The target was PurS, a subunit of phosphoribosylformylglycinamidine synthase, from an unclassified Helicobacter. The site spanned a helix, a neighbouring strand and nearby loops, and the binder was a nanobody.

Target sequence: MIKVKIEVSTREGILDPEAKAIYTALLHIDDKVASLKKSTVFYIDLDVSCVNEANMKAIALCEELLVNLVIQDYKIEVLS

Starting nanobody: EVQLVESGGGLVQPGGSLRLSCAASGRTDYLFMMAWFRQAPGQEREFVAGIIIARDTTLYADSVRGRFTNSRDNSKNTLYLQMNSLRAEDTAVYYCAAPRIYSPFRRRRAELYAYWGQGTLVTVSS

Here is the predicted structure of the unmutated complex.
Amino acid sequence: MIKVKIEVSTREGILDPEAKAIYTALLHIDDKVASLKKSTVFYIDLDVSCVNEANMKAIALCEELLVNLVIQDYKIEVLS
Amino acid sequence: EVQLVESGGGLVQPGGSLRLSCAASGRTDYLFMMAWFRQAPGQEREFVAGIIIARDTTLYADSVRGRFTNSRDNSKNTLYLQMNSLRAEDTAVYYCAAPRIYSPFRRRRAELYAYWGQGTLVTVSS
């Protein structure tokens, strides 16, 4: 069993409407907030025996379901 | 963790060739990707070439495409960079690097890379 951390966020240069809405609301609380970016993090346990297999499966999960590659980026870290 | 040691640098005339080696040791079972970067005096580190080990996929900077070839010896955990048709602008310290995190859009960014060798100097001069 190998655990992976997958962080999904909007790609640089692409507007994240939810983050913009949150940022606008934050400015009403504190006008010194300069920027906001948010990410979704998944922690997934994979029934595999090696790091290369864990990375390969995590990439497949991202590209098949978890990530819209048109507008999002992802980062995979194998935890041990 | 992972240790990277470069070799093969030297002085070569324009149009010449060199082959760089990067020997990996330690927790090499964690290596998913390896890359070459270079740094000329007063410049930031620049991506040169990379390989995604499990997919046997190679990446090249536009400035070196067609002249440089990345390859790997799996039995020795060694990454090679064959540099042909060398030019004066290729003069730099060449670094081997490996990331701890995989990201498809950041593979060319030095900030992704956690493990670095000490570098090997390549000088292209008449």

Every structure and outcome here came from a prediction of the interface, not from an experiment. Numbering runs sequentially along each chain, without an antibody scheme.

At the start, the nanobody's CDR1 and CDR2 lay against the target helix around N55, M56 and I59. CDR3 followed the target strand from D73 to E77 and reached loop residues R11, E12 and L69. Each mutant was built on, and compared with, the best design so far, called the reference.

## Mutant 1: Y30K+I101M+R106N

In CDR1, Y30 touched the target's V51 and S80. In CDR3, I101 lay against target K75, I76 and E77, while R106 paired with D73 near the positive K37 and K75. The mutant was predicted to weaken binding greatly. No reliable complex emerged, so the loss could not be traced to one mutation.

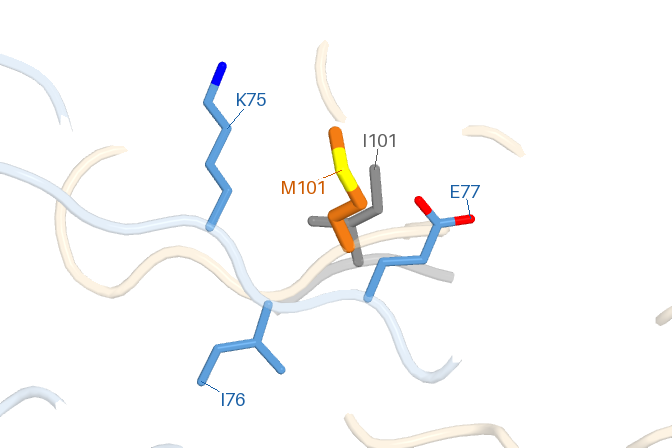
I101M beside target K75, I76 and E77, with the old side chain gray, the new one orange and target residues blue. Throughout, dashed lines are the polar contacts of just the one model drawn; the discussion ignores those that don't recur across predictions.

## Mutant 2: F32I+Y102I+F105N

These mutations replaced aromatic rings: F32 on the target helix, Y102 against target I59, Y74 and I76, and F105 against R11, L69 and D73. Binding was predicted to weaken. I32 lost N52 and I59, I102 kept only the backbone hydrogen bond to I76, and N105 hydrogen-bonded to Q72 and D73. The new polar contacts apparently did not repay the lost packing.

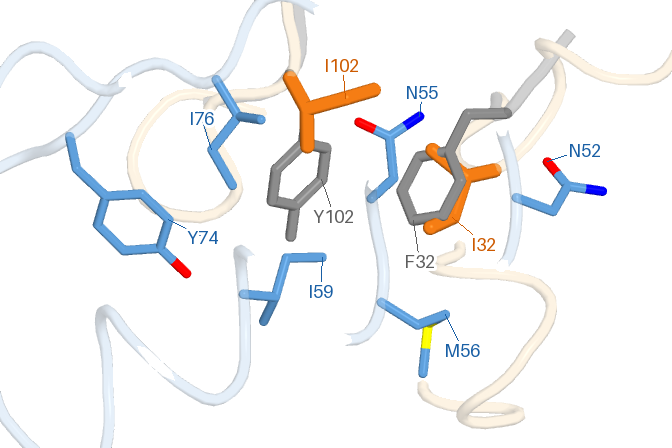
Y102I and F32I with target N52, N55, M56, I59, Y74 and I76.

## Mutant 3: M33L

M33, in CDR1, had no lasting contact with the target. Leucine was predicted to strengthen binding, and this mutant became the reference. L33 stayed clear of the target too, and the binder's Y102 lost its packing on Y74, so the contacts did not explain the gain.

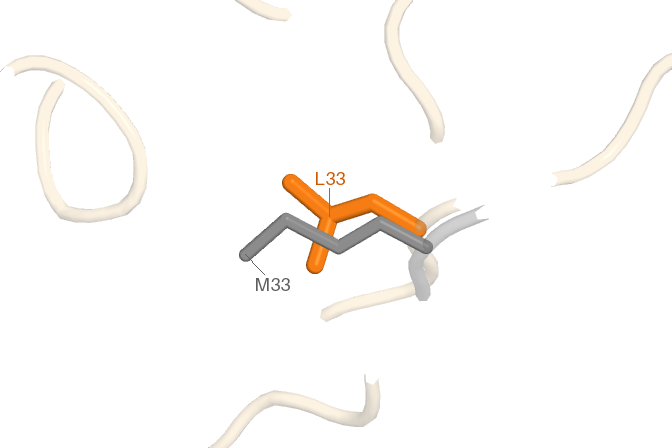
M33L, with no target residue near enough to draw.

## Mutant 4: F32Q

The F32 ring rested on the target's N52, N55, M56 and I59. With glutamine there, predicted binding weakened sharply. The complex could not be placed with confidence, suggesting that this reference relied on the ring to cover the helix.

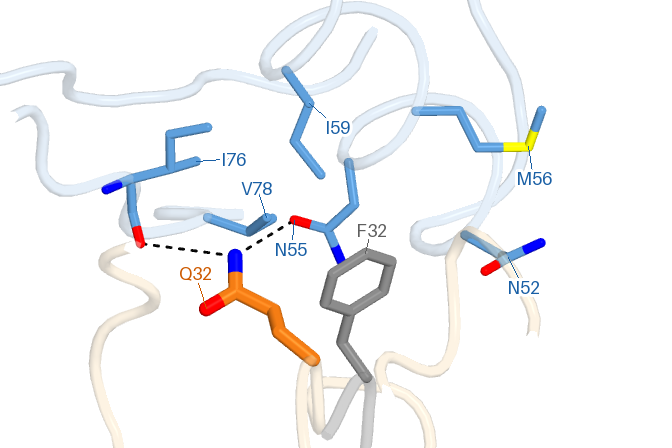
F32Q with target N52, N55, M56, I59, I76 and V78.

## Mutant 5: S103P+P104N+R106Q

Along the target strand, S103 hydrogen-bonded to the Y74 backbone, P104 leaned on Y74, and R106 paired with D73. The combination was predicted to weaken binding. N104 hydrogen-bonded to D73 and Y74, and Q106 to K75, but P103 only grazed the strand. Proline cannot donate a hydrogen bond, which may have mattered, as may the lost salt bridge.

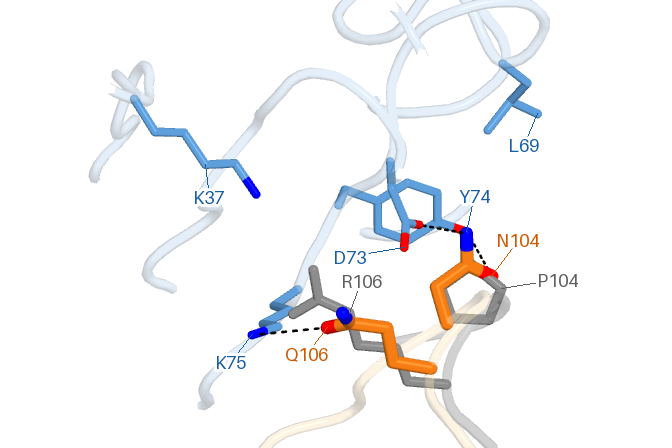
R106Q and P104N with target K37, L69, D73, Y74 and K75.

## Mutant 6: Y30E+F32R+R106G

Y30 sat on target V51, F32 on the helix, and R106 against D73 and K75. A large weakening of binding was predicted, with no dependable placement of the nanobody. Charges may have suited the partly hydrophobic helix poorly, though the glycine could also have contributed.

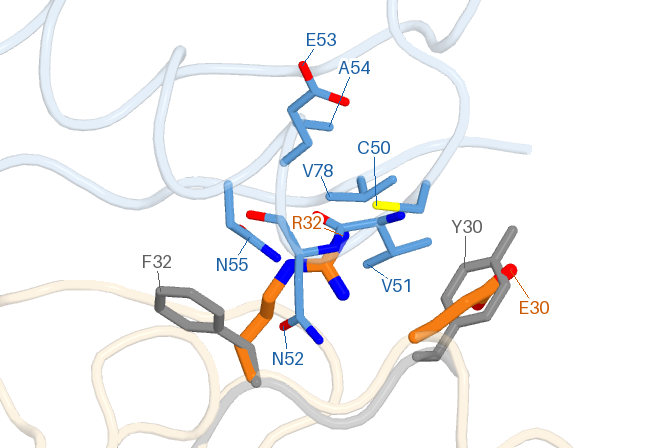
F32R and Y30E, laid onto the reference's pose, near target V51, N52, N55 and V78.

## Mutant 7: Y102S

Y102 touched target I59 and made a backbone-to-backbone hydrogen bond with I76. Serine alone was predicted to weaken binding severely, and the binding mode became uncertain. Serine retains the same backbone groups, so the ring probably helped seat CDR3 against the strand.

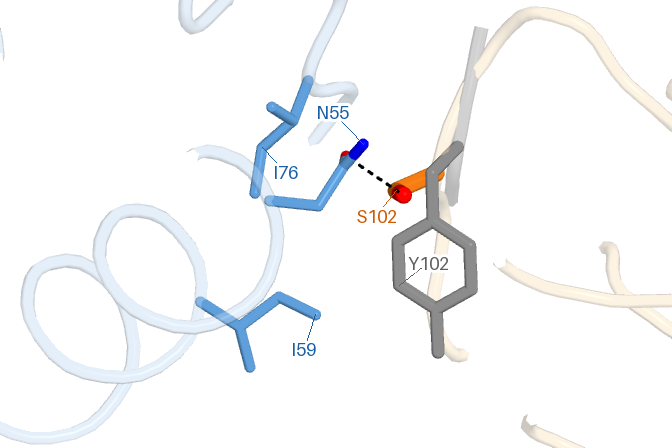
Y102S with target N55, I59 and I76.

## Mutant 8: R55W+Y102T+R106D

R55, in CDR2, touched target M56, while Y102 met I59 and I76, and R106 paired with D73. Predicted binding again weakened greatly, leaving no trustworthy structure. Losing the Y102 ring might have been enough, so this said little about the other mutations.

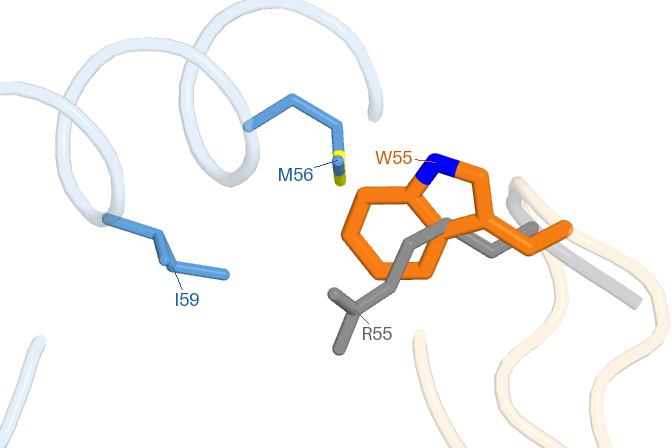
R55W, laid onto the reference's pose, beside target M56 and I59.

## Mutant 9: F32Y

This mutation added just a hydroxyl to the ring covering target N52, N55, M56 and I59. It was predicted to weaken binding drastically. There was no credible complex to inspect, but the hydroxyl may have lacked room or a polar partner.

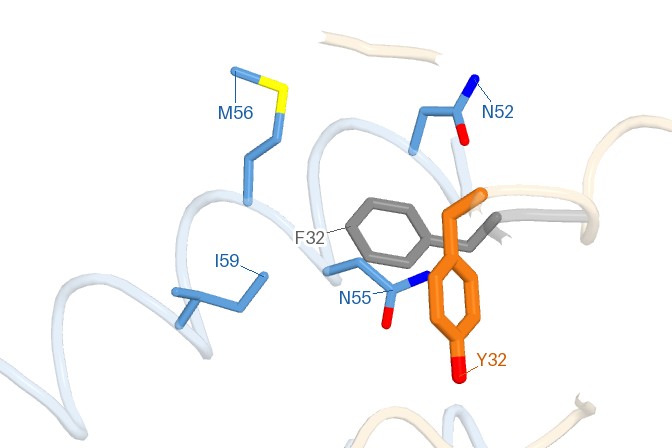
F32Y with target N52, N55, M56 and I59.

## Mutant 10: M34Q+P104Y+F105Y

M34 made no regular target contact, P104 touched target Y74, and F105 lay against R11, L69 and D73. Together the mutations were predicted to strengthen binding, giving a new reference.

Y104 covered both L69 and Y74. Y105 kept the old ring's packing and added hydrogen bonds to R11 and the L69 backbone, and both residues bonded to D73 through their own backbones. The binder's R106 lost its salt bridge to D73, and Q34 stayed off the target. Tyrosine's mix of ring and hydroxyl plausibly suited this partly polar patch, though no mutation was tested alone.

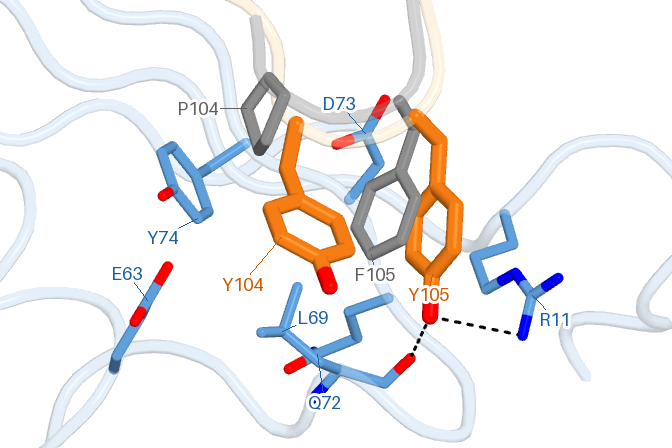
F105Y and P104Y with target R11, E63, L69, Q72, D73 and Y74.

## Mutant 11: D29E+F32Q+D56G

The binder's D29 brushed target V51, its F32 covered N55, M56 and I59, and its D56 had no persistent partner. The prediction was that binding would weaken. Q32 hydrogen-bonded to N55 and the I76 backbone, while E29 and G56 gained nothing. The binder's R55 shifted from M56 to I59, and its Y102 left I59. Poorer hydrophobic cover of the helix was a possible cause.

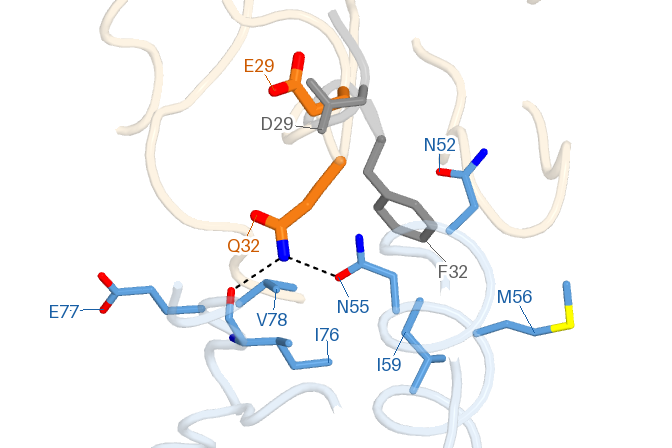
F32Q and D29E with target N52, N55, M56, I59, I76, E77 and V78.

## Mutant 12: Y30N+L31D+S103T

Y30 rested on target V51, L31 skimmed N52, and S103 hydrogen-bonded to D73. This set was predicted to weaken binding. T103 kept its bond and added one to the Y74 backbone, but N30 hardly reached V51, D31 had no stable contact, and the binder's F32 and R55 both left M56. The cost therefore seemed to lie on the helix side.

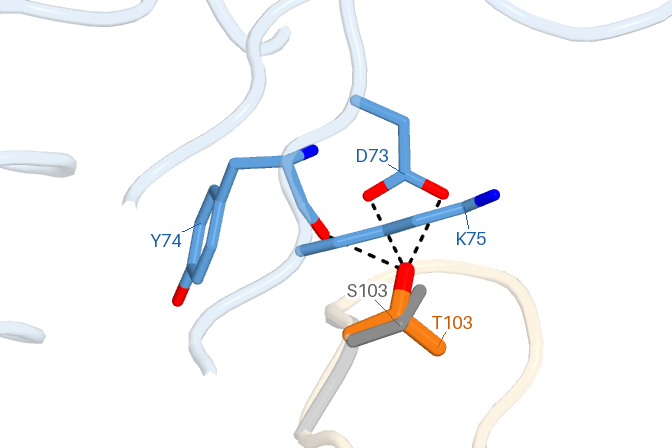
S103T with target D73, Y74 and K75.

## Mutant 13: R106E

R106 now lay against target K75 and near K37, both positive like itself, without its earlier salt bridge. Reversing the charge was predicted to strengthen binding, and the mutation was carried forward. E106 formed a salt bridge with K75. Trading repulsion for attraction probably outweighed its closeness to the target's acidic E12 and D73, and the loss of the binder's R109 pairing with E12.

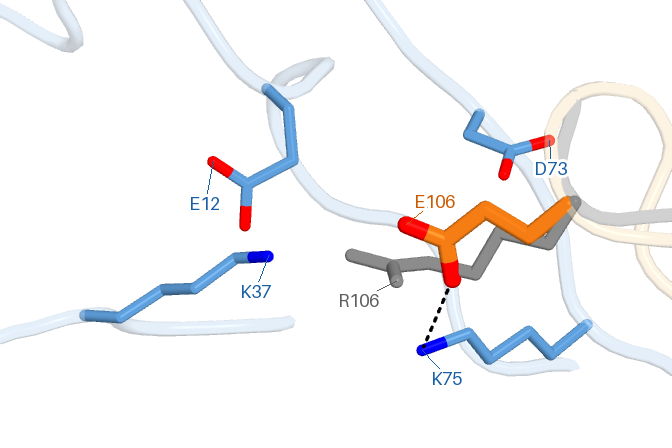
R106E with target E12, K37, D73 and K75.

## Mutant 14: F32Q

In the updated reference, F32 still covered target N55, M56 and I59. Glutamine by itself was predicted to weaken binding. Q32 again bonded to N55 and the I76 backbone, but the binder's R55 moved from M56 to I59, its Y102 left I59, and its E106 lost the salt bridge. The hydrogen bonds apparently could not offset those losses.

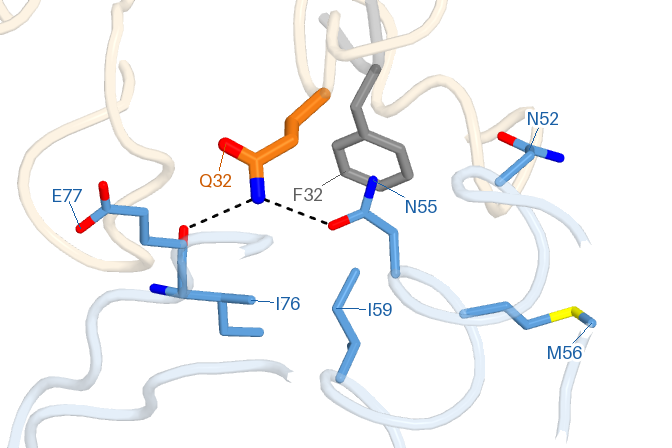
F32Q with target N52, N55, M56, I59, I76 and E77.

## Mutant 15: F32Q+R55L+P99T

F32 lay on the target helix, the binder's R55 touched target M56, and P99 in CDR3 had no consistent contact. This combination was predicted to strengthen binding and became the reference.

Q32 made the same hydrogen bonds as before, but now L55 packed on I59, and Y102 held I59 while gaining packing on I76. The binder's R100 also bonded to the V78 backbone. Leucine may have supplied hydrophobic cover that glutamine lacked, or T99, though off the target, may have adjusted CDR3. Their effects were not separated.

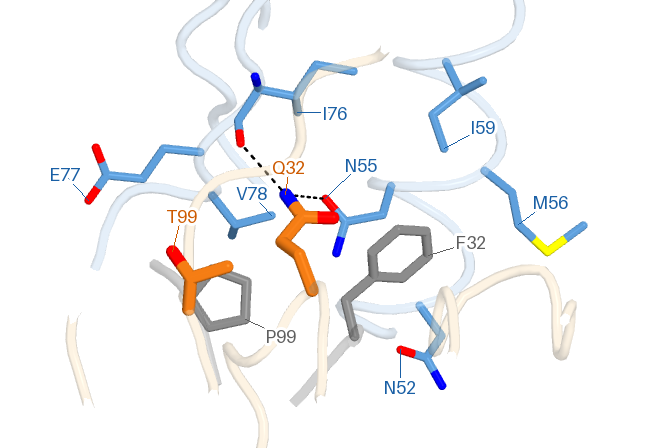
F32Q and P99T with target N52, N55, M56, I59, I76, E77 and V78.

## Mutant 16: Y30R+Y105V+L112N

Y30 touched target V51 and V78, Y105 engaged R11, L69 and D73, and L112 just reached K75. Binding was predicted to weaken. R30 left V51 for L79 and S80, and N112 lost touch with the target. V105 gave up L69 and the hydrogen bond to R11, while the binder's R100 lost E77 and V78. The losses at both ends of the site probably added up.

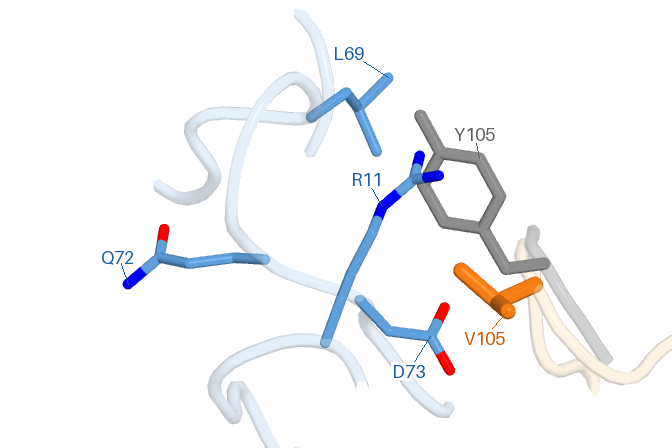
Y105V with target R11, L69, Q72 and D73.

## The overall best design

Mutant 15, carrying F32Q+M33L+M34Q+R55L+P99T+P104Y+F105Y+R106E, was the best design. It was predicted to bind far more strongly than the start, with a confidently modelled interface.

Final nanobody: EVQLVESGGGLVQPGGSLRLSCAASGRTDYLQLQAWFRQAPGQEREFVAGIIIALDTTLYADSVRGRFTNSRDNSKNTLYLQMNSLRAEDTAVYYCAATRIYSYYERRRAELYAYWGQGTLVTVSS

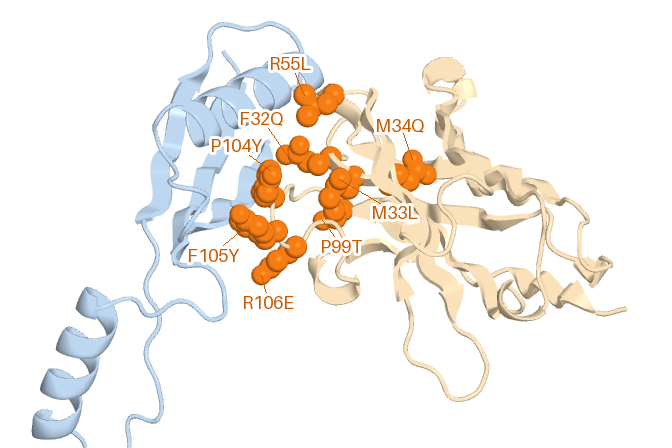
The whole final complex, with the target pale blue, the binder pale orange and side chains that differ from the start as orange spheres.

The predictions favored a CDR3 that followed the target strand, with Y102 packing on I59, Y74 and I76 and pairing with the I76 backbone. They favored tyrosines at binder positions 104 and 105, over the target's L69, Y74 and R11, and a small hydrogen-bonding side chain at 103 for D73. The preferred charges were complementary: binder E106 for K75, with the retained R100 for E77 and R109 for E12.

On the helix side, the predictions favored keeping Y30 on target V51 and maintaining hydrophobic cover of I59. That meant phenylalanine at binder position 32, or glutamine only when accompanied by L55 and T99. They argued against shrinking Y102, putting tyrosine at 32, or trading away ring packing for hydrogen bonds alone.